# Minibinder mutations against a Ktedonobacteraceae Holliday junction resolvase

The target was a Holliday junction resolvase from Ktedonobacteraceae, possibly a single domain of it.

Target sequence: MGDQQRRAKNRGRQNEIDLAADLRSQGFSSAKRVPLSGALQGMPGDVMVEECSLLVEAKVYQTLDIGGTRYFKVDLNWLWKILDEAKRIGWRNACVVIRGKNLRRRAVLVDYIEYLALVNDAETHRNTLRN

Starting minibinder: QEDYEFEVKAYSLNDGFKELDLDIKVKQNKDGNLELYIPLPDFDDDDDDDADEDILITVTIKDKNGKIIRKVFVIIIEDPN

Folding the sequences together gives this model.
């Protein structure tokens, strides 16, 4: 129990570090882990991107093999919790980023209305940049 | 403990909301939260299907009184290459 629990905590911490670094490498220079000191009591989530008012819940989940097919688990409460927490601090955007333990891919969960708003904003931006 | 009926449907946002035949499994855990198990493509697909997949997922929950709650979200599966 102790060793398995310790390894799970380390994987979660490393996943958050990796996500924040990846976001910074893609140009989100404010991306960082939510620090545990003091701020945890008033700042929810695992990773924050202040320039986007984006709060991220980061999950590492093991894939499951059921009947010869591999699956990854999504808990819908993850998304609903981070959405409520973002609203509580007045931030506009929230999502869940899931990385499987043996999976090279990430999956992103986002609310459908937020997704539509992002798509609309992107289309409006593209139109203002066109000749 | 509640007897809920669950229906999960998936649609491709990249292909005009075409319904996808994904075998998504639904389980309610002991805390009452819904867990979805989403089948993964094989890990051997470097470079052939490189586009991200934007999937609209609808979860319809019907309680024993016939009340219907629908949750709608998007999952974006990143192509690692």
């Amino acid at each position: 129990m102790g060793d398995q629990q310790r390894r799970a905590k380390n994987r979660g911490r490393q996943n958050e570090i990796d996500l924040a670094a990846d976001l910074r490498s893609q140009g989100f220079s404010s991306a960082k882990r939510v620090p545990l000191s003091g701020a945890l009591q008033g700042m929810p989530g695992d990773v924050m991107v202040e320039e986007c008012s984006l709060l991220v819940e980061a999950k590492v989940y093991q894939t499951l093999d059921i009947g010869g097919t591999r699956y990854f688990k999504v808990d819908l409460n993850w998304l609903w919790k981070i959405l409520d927490e973002a609203k509580r601090i007045g931030w506009r955007n929230a999502c869940v980023v899931i990385r499987g333990k043996n999976l090279r891919r990430r999956a992103v969960l986002v609310d459908y209305i937020e997704y539509l708003a992002l798509v609309n904003d992107a289309e409006t931006h593209r139109n203002t940049l066109r000749n | 403990q509640e007897d809920y009926e669950f229906e999960v449907k998936a649609y491709s946002l990249n292909d005009g909301f075409k319904e996808l035949d994904l075998d998504i499994k639904v389980k309610q855990n002991k805390d009452g939260n819904l867990e979805l198990y989403i089948p993964l493509p094989d890990f051997d697909d470097d470079d052939d299907d490189d586009a991200d997949e934007d999937i609209l997922i609808t979860v319809t929950i019907k309680d024993k009184n016939g009340k219907i709650i629908r949750k709608v979200f998007v999952i974006i599966i990143e192509d690692p290459n």

All structures and binding outcomes here came from computational predictions, and none was measured.

## The middle of binder strand 3

Round 1 tested L36M, and computed binding stayed about level with the starting baseline. Binder L36, on strand 3, made a backbone hydrogen bond with target V74 and rested against target L76. Methionine did both as well, which suggested that a flexible nonpolar chain could stand in for leucine. The baseline was unchanged.

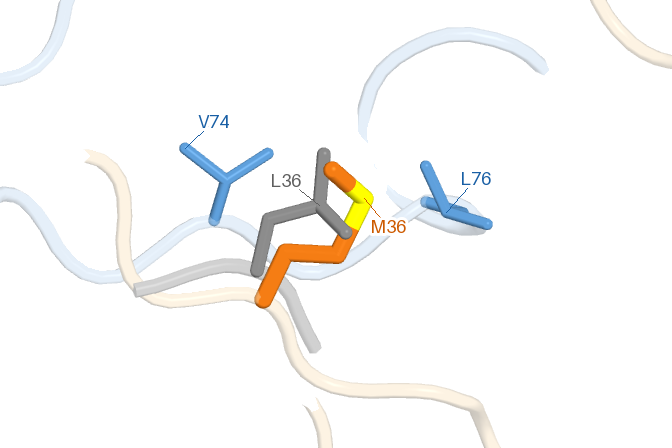
L36M beside target V74 and L76, with the old side chain in gray, the new one in orange and target residues in blue. Dashes in these pictures mark polar contacts in a single prediction; a bond that most other predictions lack is treated as absent in the text.

In round 2, I38V scored about the same as the baseline and was not kept. Binder I38 paired with the backbone of target F72 and packed against that residue. Valine, one carbon smaller, kept the hydrogen bond but gave up the packing, so that contact appeared to contribute little.

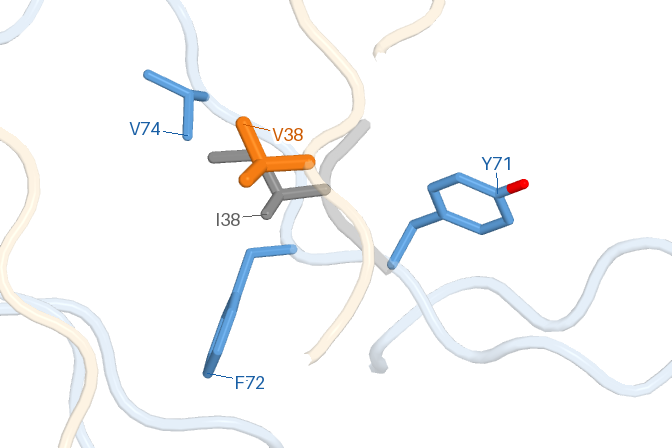
I38V with target Y71, F72 and V74.

Round 3, Y37M, also made no clear difference to predicted binding. Binder Y37 lay across target L64, Y71 and K73, and methionine reached all three. Covering this patch apparently required neither a ring nor a hydroxyl. Tyrosine stayed in the baseline.

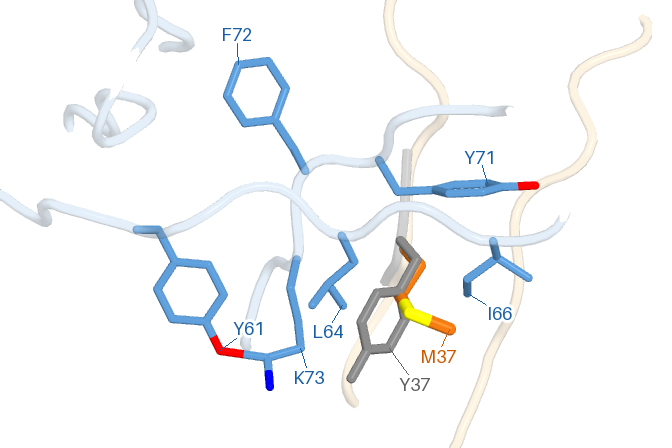
Y37M among target Y61, L64, I66, Y71, F72 and K73.

## Binder strand 5

Round 4 introduced V74I, and computed binding went up. Binder V74, on strand 5, had paired with the backbone of target V110 and touched target V110, Y112 and Y115. Isoleucine instead packed against target L109, in a shifted pose. Binder F73 took over the V110 hydrogen bond and turned from target L76, L79 and L109 toward Y112 and Y115, as though the strand had slid by one residue.

Binder K71 gained a backbone bond with target Y112, and binder I61 and R70 met target W80. Meanwhile, binder L13 lost its packing on target Y115, binder D54 its hydrogen bond to that tyrosine, and binder L56 its contact with target Y112. The benefit probably came from the new alignment as a whole, more than from one added carbon. V74I entered the baseline.

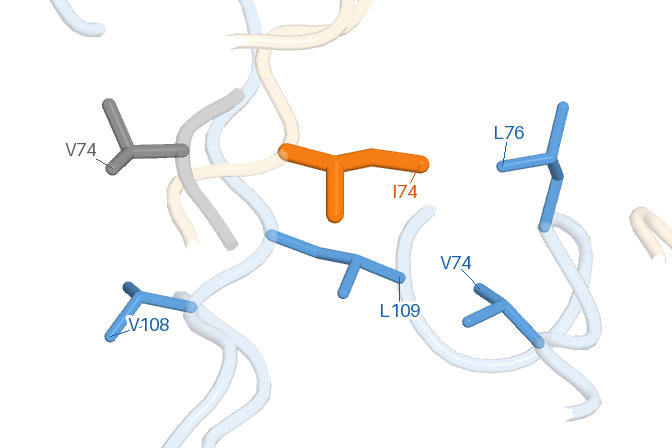
V74I near target V74, L76, V108 and L109, with the old binder laid onto the new pose.

## Strands 3 and 5 around target L76

Round 5 combined N33L and I38P, leaving computed binding roughly where it was. On strand 3, binder N33 had hydrogen-bonded to target D75 and N77, whereas leucine only leaned on N77. Proline at 38 preserved the backbone bond and packing with target F72 and added contact with target V74. Proline has no backbone NH, so that bond presumably used its carbonyl. Lost polar bonds and added packing may have offset each other, and neither mutation was kept.

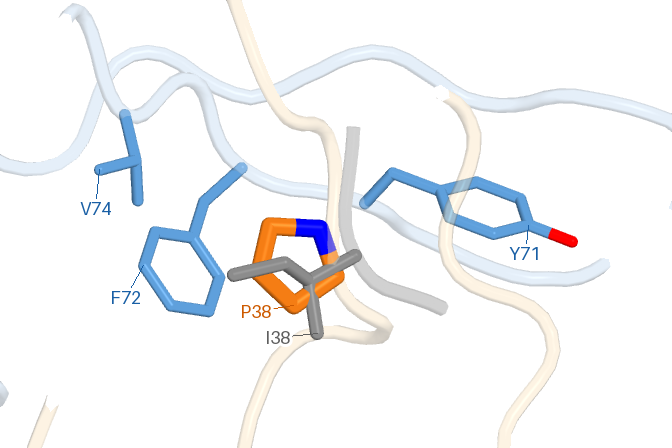
I38P with target Y71, F72 and V74.

In round 6, L36K with F73D scored below the baseline. Both binder positions kept their backbone bonds, but K36 no longer packed on target L76, and D73 no longer packed on target Y112 and Y115. Nearby, binder L34 lost its backbone bond and packing with target L76. Charged groups are costly to bury against nonpolar surfaces, which could explain the drop, though the two mutations' shares could not be separated. The pair was discarded.

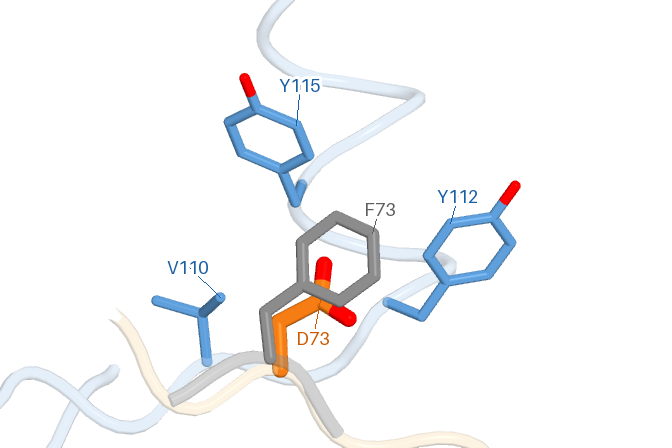
F73D facing target V110, Y112 and Y115.

Round 7 paired L34F with F73A and came out about even by the score. Phenylalanine at binder position 34, on strand 3, retained leucine's backbone bond with target L76 and its packing on L76 and W80, adding a hydrogen bond from its backbone to target N77. Alanine at 73 still paired with target V110 and touched Y112 and Y115. A large ring at 73 therefore seemed dispensable, unless F34 was compensating. The baseline stood.

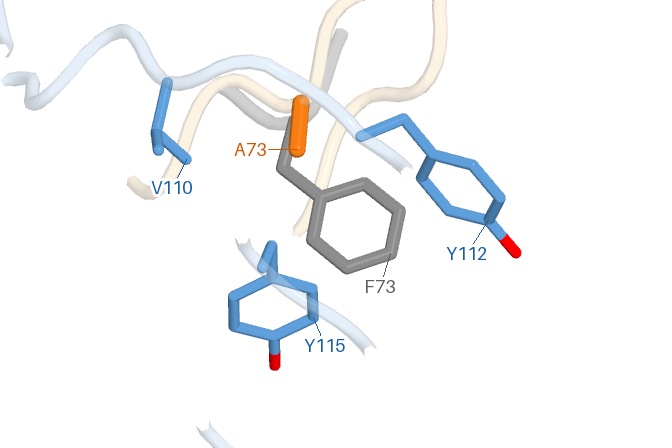
F73A next to target V110, Y112 and Y115.

L36I, in round 8, was expected neither to help nor to hurt. Isoleucine reproduced leucine's backbone bond with target V74 and its packing on target L76, while binder I61 lost touch with target W80. As in round 1, the exact shape of the nonpolar group at 36 seemed unimportant, and leucine stayed.

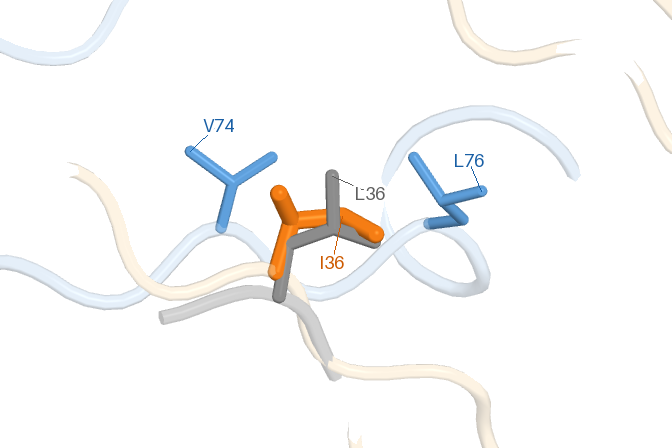
L36I with target V74 and L76.

## Binder loops and the ends of the strands

Round 9 tried E53M and E78T together, and computed binding went down. The backbone of binder E53, in a loop, had hydrogen-bonded to target R105, but methionine made no lasting contact. Binder E78, on strand 5, had only grazed target R104 and R105, while threonine paired with the backbone of target R106.

The pose shifted, and starting contacts returned, including binder L13 on target Y115 and binder L56 on target Y112. The bond from binder K71 to target Y112 disappeared, as did the packing of binder I61 and R70 on target W80. This looked like a reversal of round 4, though removing two acids near target arginines may also have mattered. Both mutations were dropped.

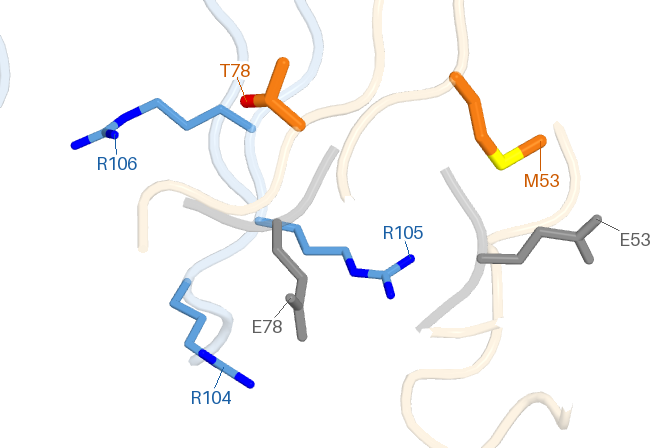
E78T and E53M near target R104, R105 and R106.

In round 10, D23W plus A51L was far inferior to the baseline by the score. Both sites were in binder loops. Tryptophan at 23 only brushed target Y71, as aspartate had, and leucine at 51 lost alanine's marginal contact with target R105. Those local changes did not explain so large a fall. More suggestively, the three contacts gained in round 4 vanished again, and binder K71 returned to target W80 and binder V72 to target Y112. The bulkier loop residues may have unsettled strand 5 indirectly. Neither was carried forward.

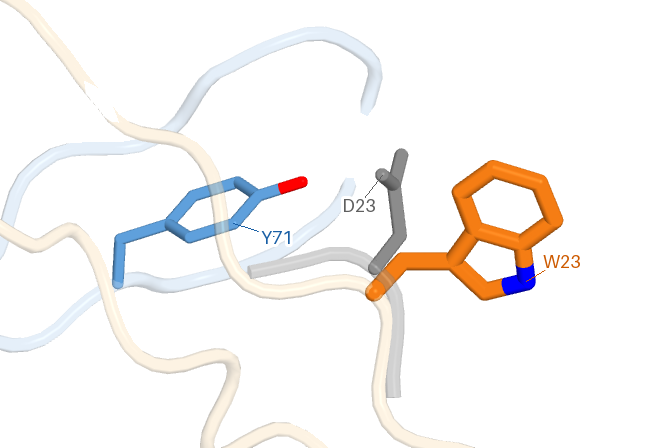
D23W beside target Y71.

Round 11, L34P with L36I, scored on a par with the baseline. Binder P34 kept leucine's backbone bond with target L76 and its packing on L76 and W80, and binder I36 behaved as in round 8. Elsewhere, binder V72 gained contact with target L76 and binder F73 lost contact with target Y115. Position 34 thus appeared to accept quite different nonpolar rings, but the baseline did not change.

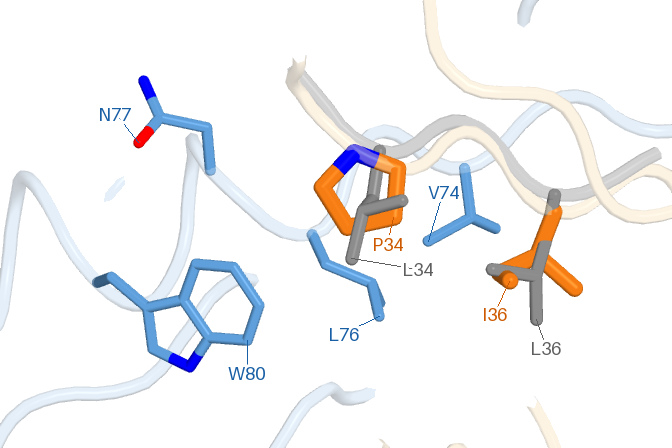
L34P and L36I against target V74, L76, N77 and W80.

Round 12 made binder mutations R70E and D79L, with little net effect on predicted binding. Glutamate at 70, on strand 5, still lay on target W80 but brought a negative charge close to target D111. Leucine at loop position 79 kept the backbone bond with target R104 and packing on R104 and R106, while losing the R106 salt bridge. A new salt bridge between binder D44 and target R70 may have compensated. The pair was set aside.

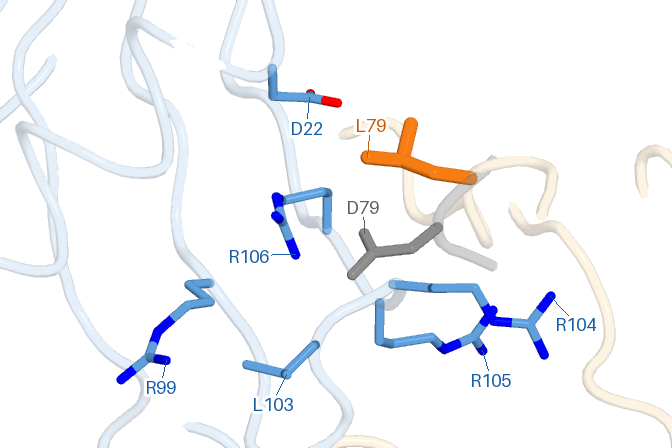
D79L among target D22, R99, L103, R104, R105 and R106.

## The target's tyrosine patches and arginine cluster

Round 13 brought Y37F and F73M, and the design was superior to the baseline by the score. Binder F37 covered target L64, Y71 and K73, just as tyrosine had. Binder M73 kept the backbone bond with target V110 and the packing on Y112 and Y115, and now also packed on V110, perhaps because its flexible chain fitted more closely.

Farther off, binder N33 bonded to the backbone of target N77, the backbone of binder D52 bonded to target R105, and binder D54 formed a salt bridge with that arginine. Binder I61 left target W80. Neither mutation was tested alone, so the credit belonged to the pair, and both joined the baseline.

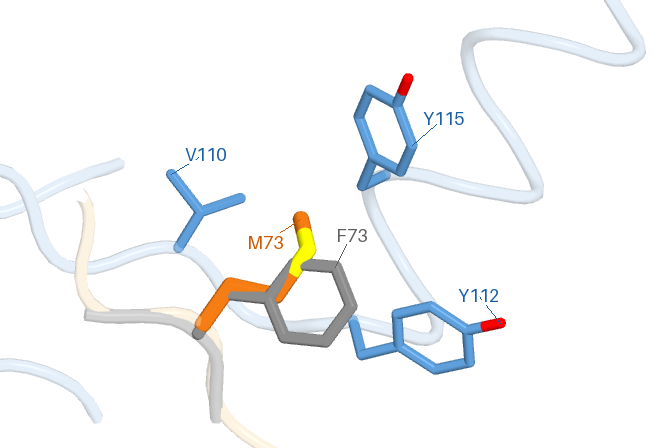
F73M with target V110, Y112 and Y115.

M73V with I77P, in round 14, was expected to hurt binding. Binder V73 retained all of methionine's contacts. At 77, on strand 5, isoleucine had paired with the backbone of target R106; proline still touched R106 but exchanged that pairing for a hydrogen bond from its backbone to target R105. Binder D23 also lost its hydrogen bond to target Y71, and binder N33 its bonds to target D75 and N77. Proline's missing NH offered a plausible cause, although valine could not be cleared. The baseline was retained.

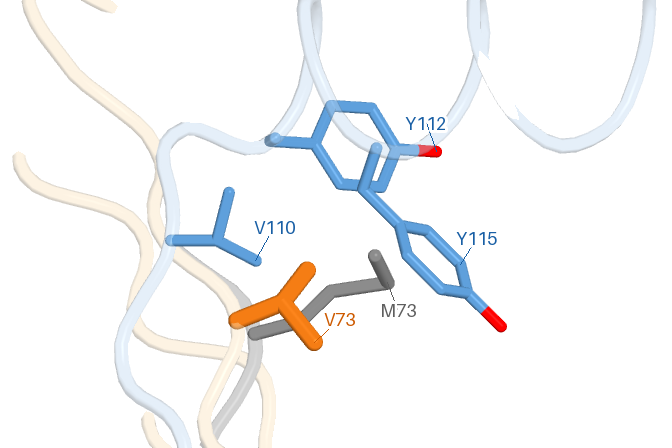
M73V beside target V110, Y112 and Y115.

Round 15 tested E53N, and computed binding held steady. Binder loop residue 53 bonded to target R105 through its backbone as either glutamate or asparagine. Its negative charge thus appeared unnecessary, which made charge loss at this position a less likely explanation for round 9. Glutamate was kept.

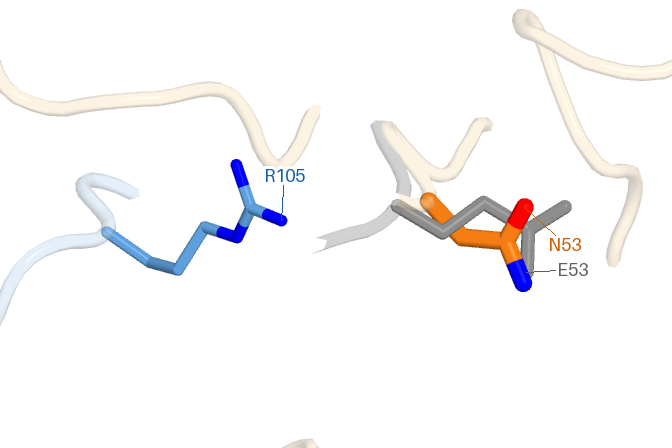
E53N next to target R105.

In round 16, K25R and I77D together scored about level with the baseline. On strand 2, binder K25 had packed on target I66 and Y71; arginine left I66 but stayed on Y71 and hydrogen-bonded to it. Binder D77 kept the backbone pairing and packing with target R106 and added a salt bridge. However, binder D79 lost its own bridge to R106, and binder D52 and D54 lost their links to target R105. The extra acid seemed to redistribute interactions without a net gain, and neither mutation was adopted.

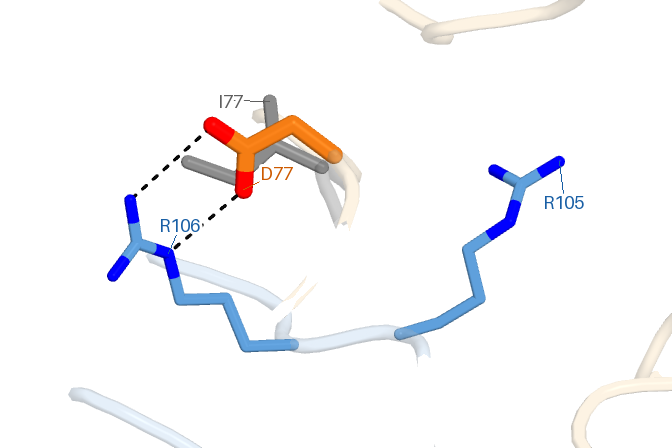
I77D with target R105 and R106.

## Binder strand 1

V8I, in round 17, left predicted binding essentially unchanged. Binder position 8, on strand 1, had no persistent target contact as valine or isoleucine, so this conservative swap had little opportunity to affect the interface. It was not kept.

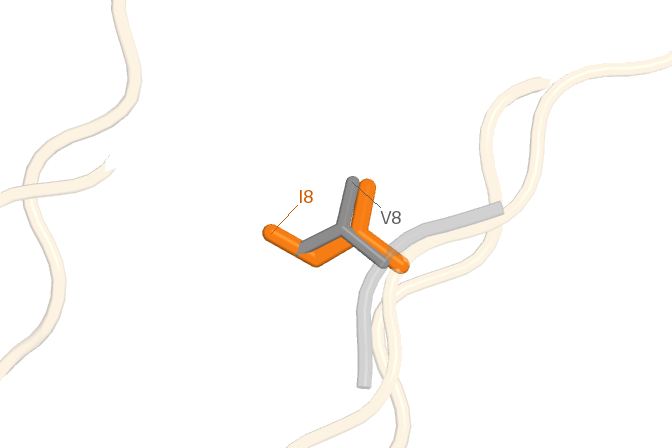
V8I, with no target residue close enough to be drawn.

## What this target wants from a binder

The best design was the round 13 baseline, carrying Y37F, F73M and V74I. It scored far above the starting design, and its interface was predicted with confidence.

Final minibinder: QEDYEFEVKAYSLNDGFKELDLDIKVKQNKDGNLELFIPLPDFDDDDDDDADEDILITVTIKDKNGKIIRKVMIIIIEDPN

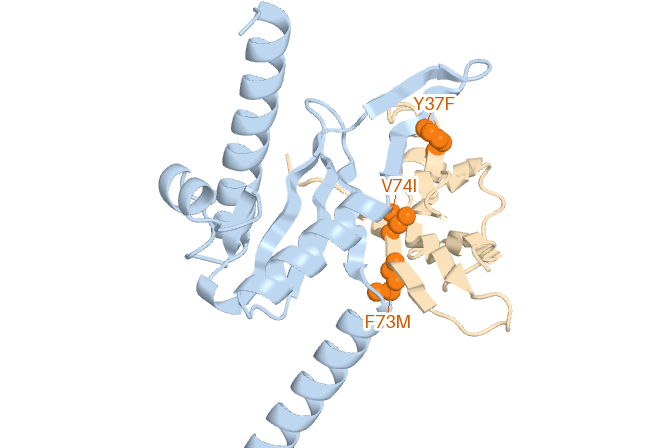
The whole final complex, with the target in pale blue, the binder in pale orange and side chains that differ from the start as orange spheres.

The predictions favored a binder that paired backbones with two stretches of the target. Binder residues 34, 36, 38 and 40 bonded to target L76, V74, F72 and R70, respectively. Binder residues 71, 73, 75, 77 and 79 bonded to target Y112, V110, V108, R106 and R104. That second alignment arrived with isoleucine at 74, and both rounds that lost the K71 bond scored lower.

Nonpolar side chains suited the main contacts. Binder 34 and 36, against target L76, accepted several shapes, as did 38 beside target F72. Position 37 needed only to cover target L64, Y71 and K73, with Y or M about equal. Binder V72 rested on target L76, L79 and W80, and I74 on target L109. The best combination had F37 together with M73, the latter against target V110, Y112 and Y115. Binder D52, D54 and D79 complemented the target's arginines, although removing or adding an acid there did not reliably move the score.

The predictions argued against charges at both 36 and 73, proline at 77 with valine at 73, E53M with E78T, and especially the bulky loop pair D23W and A51L. Each warning applied to a pair of mutations, since none of these was tested singly.